The target is an archaeal Roadblock/LAMTOR2 domain-containing protein, or possibly one domain of it: MEEFIVSDLTRVSGIINAALVDEEGFVLFEAKENLEQSDIISKIADLIRTKDKFSRITVTSEKAILIVEQLDVGHRLVTWCEHSCNLGMIRKSLENASLRLNEYLINKI

The starting design is an 87-residue minibinder: GRYVERRLRITIEDPDEDPDAPRVVRLLLPPGARVLSARVDPDDPNTVNALLRVPKDADPDALFAANITKGDPPVVEGPGGTVPVAQ

Co-folded model of the target and the binder:
Amino acid sequence: MEEFIVSDLTRVSGIINAALVDEEGFVLFEAKENLEQSDIISKIADLIRTKDKFSRITVTSEKAILIVEQLDVGHRLVTWCEHSCNLGMIRKSLENASLRLNEYLINKI
Amino acid sequence: GRYVERRLRITIEDPDEDPDAPRVVRLLLPPGARVLSARVDPDDPNTVNALLRVPKDADPDALFAANITKGDPPVVEGPGGTVPVAQ
């Protein structure tokens, strides 16, 4: 279920990779828009560190946009997006995915 | 070595946020990268605009993570030390 929710995000225009990351920073699953894309989030997971509460962190660069959504059970939904993407549409898709993931992960534990 | 400048915008949202709480933004940068300056976005107090010096051959997929820690004044922490965030 969680893998389907994460993979479905890569169908949203502008999202290149999406991943579910646990509280310790381990990538549980990473999906990509194109099978030839590298596992970008898995490559840099050690660089994604946070010790405090947040709902969303957005890092916008000239290359890409990284969005980290905090989930209820300590997991994080991470997306790597094209710089020129429609952030409004992507944020709405992330809110829907986060709601579905929160529901699933709470019941799984 | 040869370097390029890169601009980052880091936005941190917290549903329980005190809007007046100072922030600490910590960046995990590729080797050889340094923070040159950081400034709170004039239109969004939850956003910091950072200017970086990055080696030209650094991994173009390098990511940045931010940590929220209360403090005054706000700072950006990274390799080579701490840079104050200008208002």
């Amino acid at each position: 279920m969680e893998e389907f929710i994460v993979s479905d995000l890569t169908r949203v225009s502008g999202i290149i990779n999406a991943a579910l990351v646990d509280e310790e920073g381990f990538v549980l699953f990473e999906a990509k828009e194109n099978l030839e894309q590298s596992d970008i989030i898995s490559k840099i997971a050690d660089l994604i560190r946070t010790k405090d509460k947040f709902s969303r962190i957005t890092v916008t660069s000239e290359k890409a946009i990284l969005i980290v959504e905090q989930l209820d059970v300590g997991h994080r939904l991470v997306t790597w997006c094209e710089h020129s993407c429609n952030l409004g549409m992507i944020r709405k898709s992330l809110e829907n995915a986060s709601l579905r993931l929160n529901e699933y992960l709470i019941n799984k534990i | 070595g040869r370097y390029v400048e890169r601009r980052l915008r880091i936005t941190i949202e917290d549903p329980d946020e005190d809007p007046d709480a100072p922030r600490v933004v910590r960046l995990l940068l590729p080797p050889g990268a340094r923070v040159l300056s950081a400034r709170v976005d004039p239109d969004d107090p939850n956003t910091v605009n950072a200017l970086l010096r990055v080696p030209k051959d650094a991994d173009p997929d390098a990511l940045f993570a931010a940590n929220i820690t209360k403090g005054d004044p706000p700072v950006v922490e990274g390799p080579g030390g701490t840079v104050p965030v200008a208002q």

The site centres on the target strand from S55 to T60. The binder's first strand pairs with it through backbone hydrogen bonds, laying binder I10 and I12 against target V59 and I57. A second stretch of the binder, from D61 to N67, reaches target W80, V59, L47 and T50. Every structure here, and every verdict on binding, comes from computation rather than measurement.

Binder I12, in the first strand, rests against target I57. Would I regret ordering I12V? Not really; predicted binding is about the same. Valine still reaches target I57, so the extra methyl group seems dispensable. The design keeps I12.

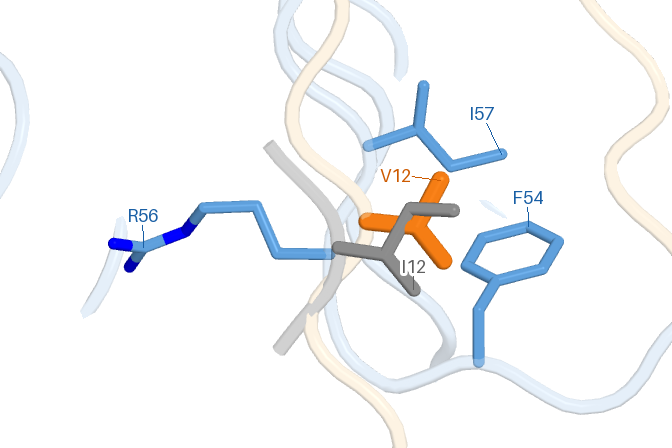
I12V beside target F54, R56 and I57, with the old side chain gray, the new one orange and target residues blue. Each close-up shows one of several predicted models, with close polar atoms joined by dashes; the description keeps to bonds found in a majority of the models.

Just past that strand, binder loop residue D14 leans on target F54. How does D14N alter the interaction? Its modelled strength hardly moves, and D14 stays. The asparagine touches target K53 and F54 and hydrogen-bonds to the K53 backbone, so an added hydrogen bond need not bring a gain.

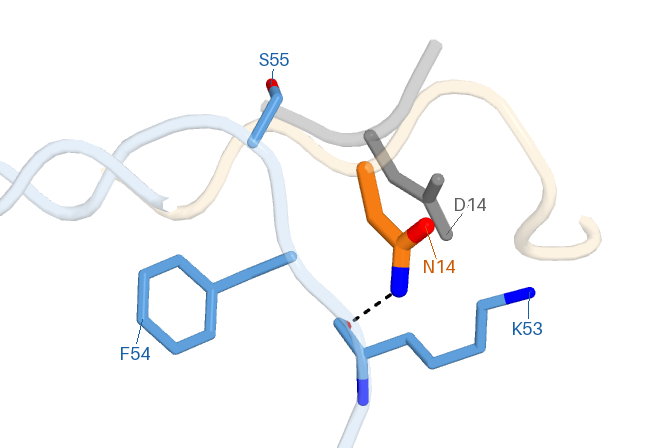
D14N with target K53, F54 and S55.

Binder A65 sits in a loop against target L47. Would you keep the A65E mutant or drop it? Drop it; predicted binding suffers. The glutamate finds no lasting partner, although binder D59 gains a salt bridge to target K43. A small hydrophobic contact has probably been traded for a charge with nothing to satisfy it.

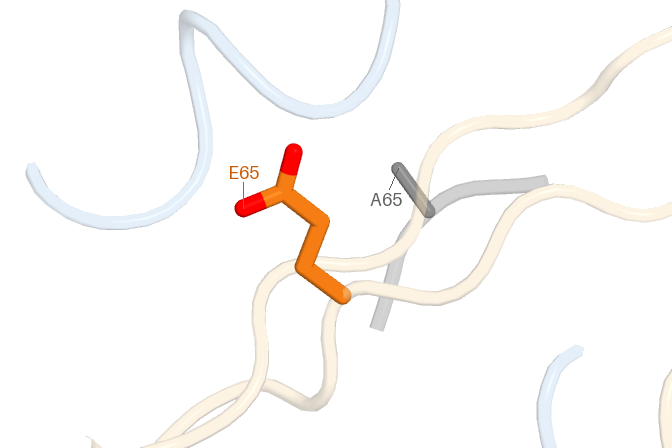
A65E, with the old binder laid onto the new pose and no target residue close enough to draw.

Binder L28, in another loop, also touches target L47. Should L28W go into the affinity-maturation round? It is optional; computed binding seems unaffected, and L28 stays. Tryptophan meets the same target leucine, and its larger ring picks up no further partner.

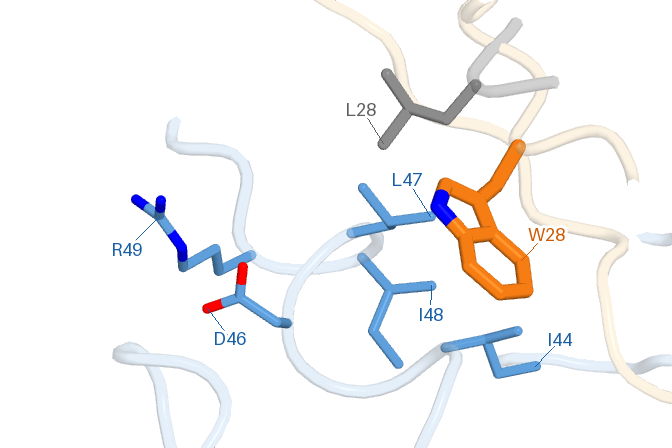
L28W with target I44, D46, L47, I48 and R49.

In the first strand, binder E13 pairs with the backbone of target S55 and R56 and forms a salt bridge with R56. Is E13W an order I'd regret? Probably; binding is predicted to get worse. The backbone pairing survives, but the salt bridge goes, the pose shifts, and binder P15 leaves target S55. An aromatic ring is apparently a poor replacement for an acid beside that arginine.

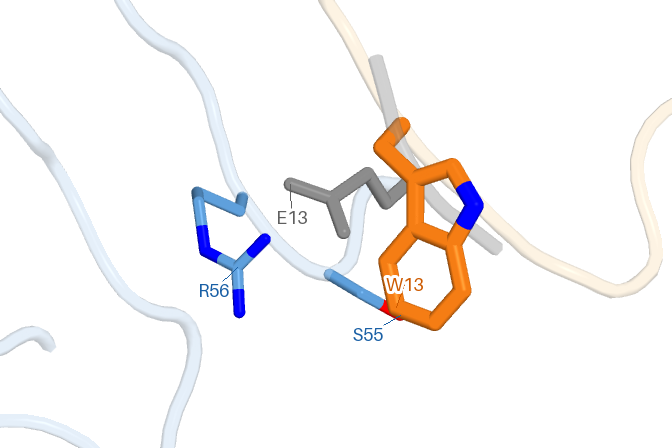
E13W with target S55 and R56.

Return to binder A65 and its contact with target L47. What does A65N do to the interaction? It is predicted to be enhanced, and this mutant becomes the best design so far. The asparagine lies against target K43, I44 and D46, hydrogen-bonding to the D46 side chain and to the backbone of D46 and L47. Binder D16 also gains a salt bridge to target K53. A short, neutral amide can both donate and accept hydrogen bonds, which may explain why, in this setting, it suits the surroundings of target D46 better than glutamate does.

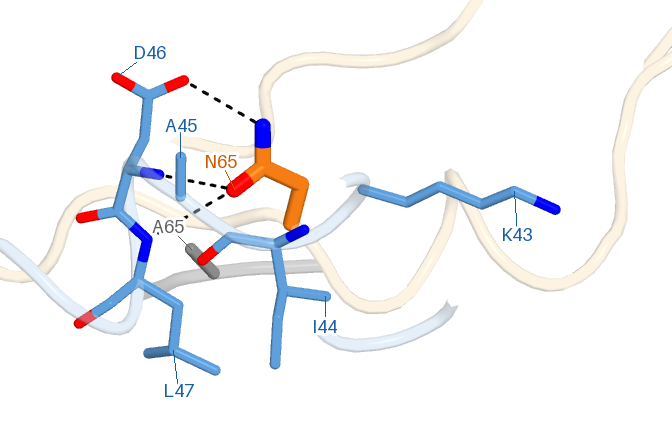
A65N with target K43 through L47, the old binder laid onto the new pose.

Binder T11, in the first strand, pairs with the backbone of target T58, while binder T69, in the fifth, only grazes target D52. Keep T11Y/T69R, or drop it? Drop it; predicted binding suffers badly. No reliable bound arrangement emerges, so there are no new contacts to interpret. Threonine favors strands, and losing it could matter at either position, but the two effects cannot be separated.

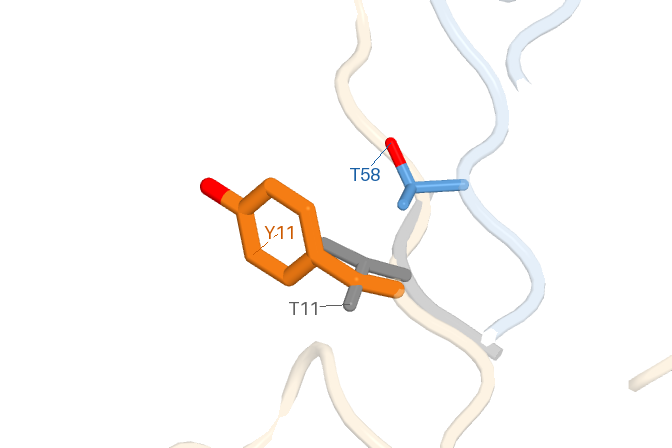
The T11Y substitution with target T58.

Binder L8, in the first strand, touches target S61, and binder N65 holds its hydrogen bonds to target D46 and L47. Does L8D/N65E belong in the next round? No; it is expected to undermine binding severely. The binder cannot be placed on the target with any certainty. Glutamate at binder position 65 has already fared poorly alone, though exchanging a strand leucine for an acid may add to the damage.

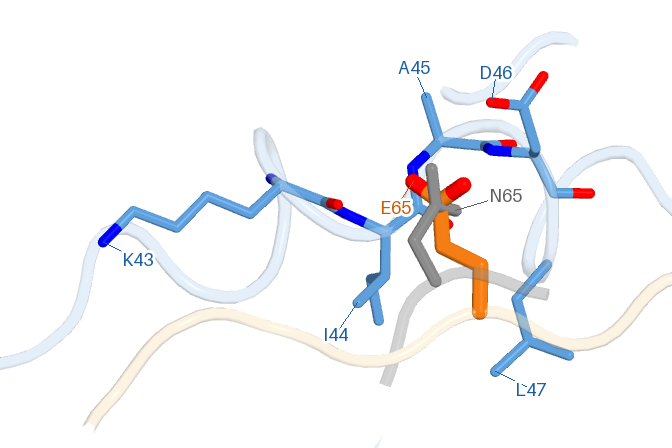
N65E with target K43 through L47, the mutant laid onto the earlier design's pose.

In the best design so far, binder helix residue D61 touches target I40 and forms a salt bridge with target K43, which binder N65 also contacts. Would I regret ordering D61V/N65T? Probably; modelled binding gets worse. The pose shifts, with the valine against target W80 and the threonine against target L47 and I48. The salt bridge and the asparagine's hydrogen bonds are gone, as is the bridge from binder D16 to target K53. Those polar losses plausibly outweigh the new packing, though neither substitution can be singled out.

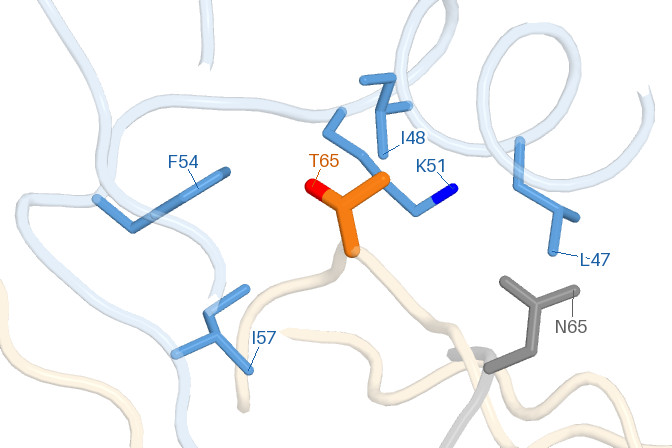
N65T with target L47, I48, K51, F54 and I57, the old binder laid onto the new pose.

Binder D14 now touches target K53 and F54, and binder loop residue D59 forms a salt bridge with target K43. How does D14N/D59E change the interaction? It is greatly diminished in the prediction. The asparagine only brushes the target, the glutamate has no stable contact, and binder F64 loses target V59. Since D14N alone is neutral in the starting design, suspicion falls on the longer acid or on the combination. Preserving a charge does not guarantee preserving its salt bridge.

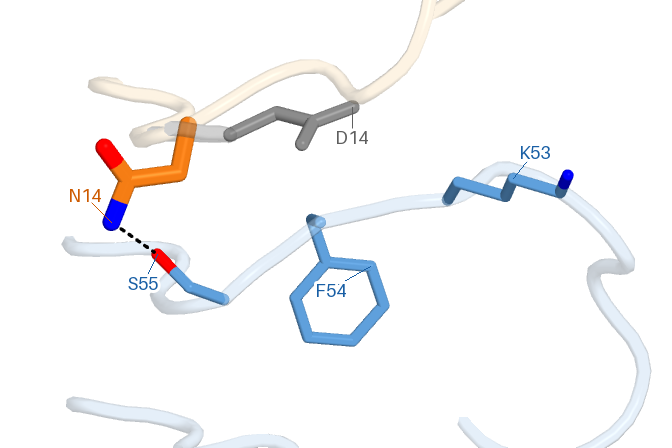
The D14N substitution beside target K53, F54 and S55.

Take binder D14 again, against target K53 and F54, along with binder A66, whose fifth-strand backbone pairs with target L47. Would you keep D14L/A66I or drop it? Keep it; predicted binding improves, making this the best design so far. The isoleucine retains the backbone bond and reaches target V59. The leucine makes only glancing contacts, while neighbouring binder P15 moves onto target K53 and F54. A branched hydrophobic side chain meeting a valine is an attractive explanation, but the credit belongs to the pair.

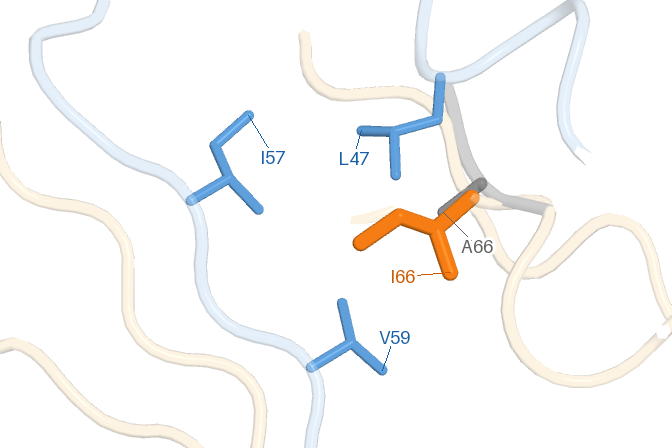
A66I with target L47, I57 and V59.

Back in the first strand, binder L8 touches target S61, and binder E13 keeps its backbone pairing and its salt bridge to target R56. Should L8P/E13R go forward? No; it seems to undermine computed binding drastically. No dependable pose is found. Proline lacks a backbone amide hydrogen and tends to distort strands, and the new arginine would face a like charge on target R56. Either could be responsible, or both.

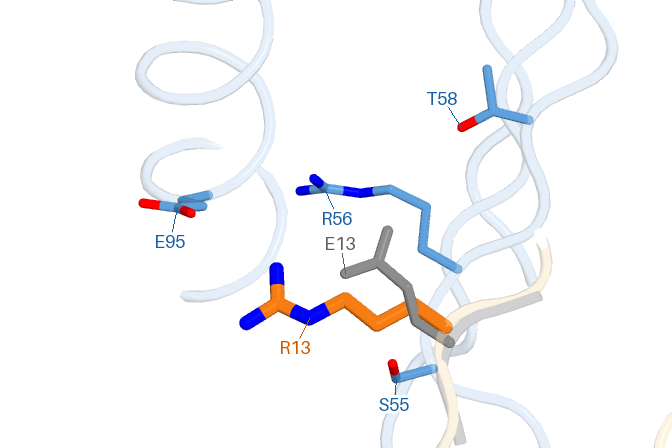
E13R with target S55, R56, T58 and E95.

In the fifth strand, binder N67 skims target D46 and T50. Would I regret ordering N67Q? Probably; predicted binding gets worse. The glutamine has no persistent partner, and binder N65 loses its hydrogen bonds to the backbone of target A45 and D46. The extra length may unsettle the neighbouring loop, despite some packing gained elsewhere.

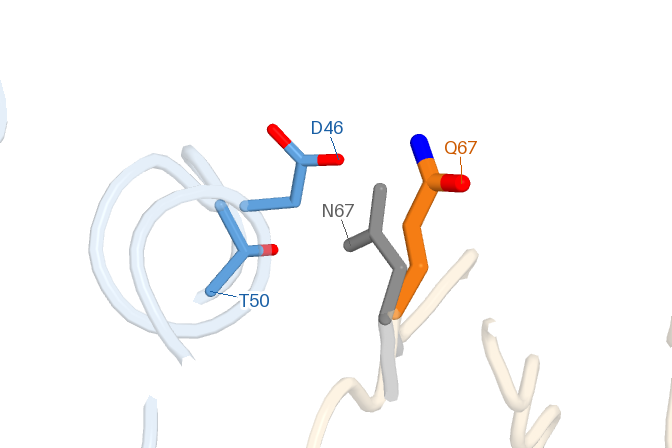
N67Q with target D46 and T50.

Binder V25, in the second strand, has no lasting contact with the target. How does V25I alter the interaction? The modelled interaction is enhanced, and this mutant becomes the best design so far. The isoleucine also stays clear of the target, but binder I10 and L14 settle against target V59 and F54, and the backbone of binder I68 hydrogen-bonds to target T50. Meanwhile binder D59 and N65 lose their packing against target K43. The effect is presumably indirect, perhaps through the binder's internal packing.

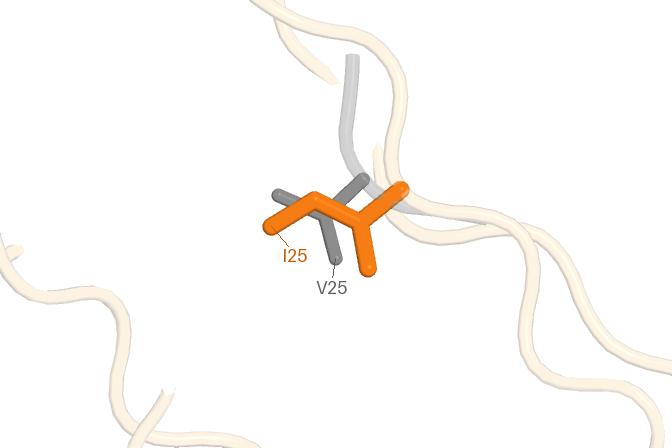
V25I, with no target residue close enough to draw.

Binder loop residue E17 has no regular partner on the target, and binder N65 by now only brushes target D46. Would you keep E17D/N65A or drop it? Either way; predicted binding hardly shifts, and the design retains E17 and N65. The aspartate likewise finds no partner, and the alanine grazes target I44. The asparagine that helped earlier seems to matter less once its hydrogen bonds have faded, although this mutant does not test it alone.

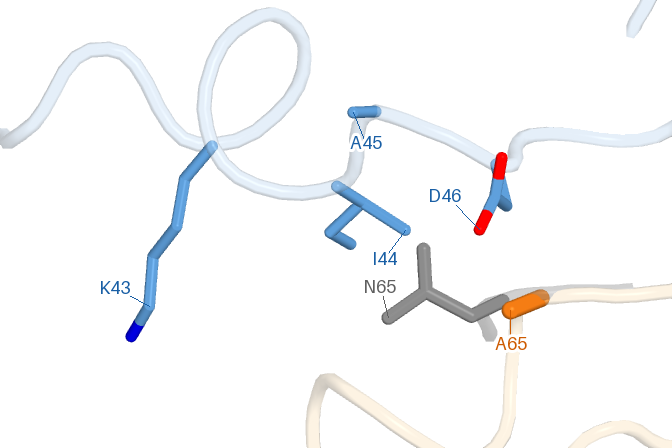
N65A with target K43, I44, A45 and D46.

Binder P31 lies in a loop and makes no sustained contact with the target. Should P31E go into the affinity-maturation round? It is optional; computed binding seems unaffected, and P31 stays. The glutamate does not engage the target either, which probably explains the tolerance.

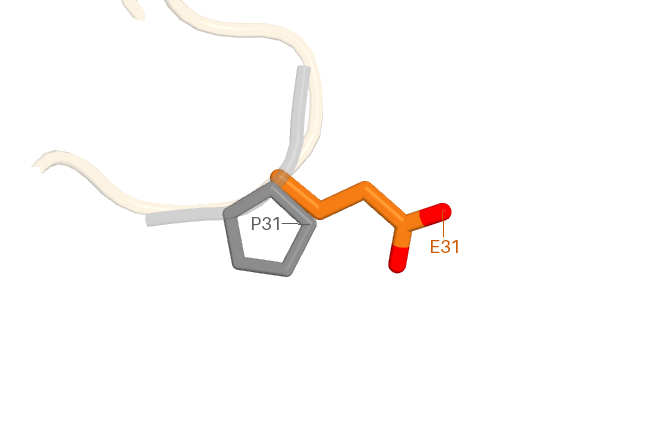
P31E, with no target residue close enough to draw.

The best design overall carries D14L/V25I/A65N/A66I and is predicted to bind far better than the starting design, with a confidently modelled interface: GRYVERRLRITIELPDEDPDAPRVIRLLLPPGARVLSARVDPDDPNTVNALLRVPKDADPDALFNINITKGDPPVVEGPGGTVPVAQ

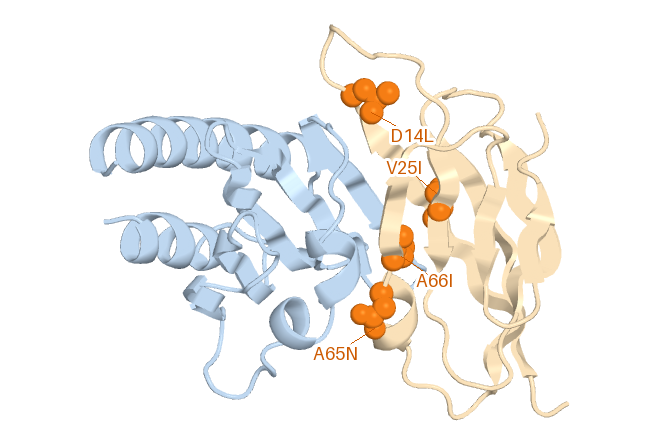
The whole final complex, with the target pale blue, the binder pale orange and the side chains that differ from the start as orange spheres.

So what does this target want from a binder? The predictions favor an intact first strand, with binder R9, T11 and E13 pairing with the target backbone from S55 to T60. Along it they favor hydrophobic side chains at binder positions 8, 10 and 12, against target S61, V59 and I57, and an acid at 13 for target R56. Binder R6 adds a salt bridge to target E62 at one end, and binder L14 and P15 cover target F54 at the other.

In the second stretch, the favored design sets binder D61 against target I40 and W80, the aromatic binder F64 among target V59, L66 and W80, and the branched binder I66 and I68 on target V59 and I57. The backbone of binder I66, I68 and K70 bonds to target L47, T50 and D52. Asparagine suits binder position 65, though alanine appears adequate in the final setting, and isoleucine helps at 25 without a target contact of its own.

The predictions argue against tryptophan at binder position 13, glutamate at 65 and glutamine at 67. On the evidence of paired substitutions only, they also advise caution with proline or aspartate at 8, tyrosine at 11, arginine at 13 or 69, glutamate at 59, valine at 61 and threonine at 65.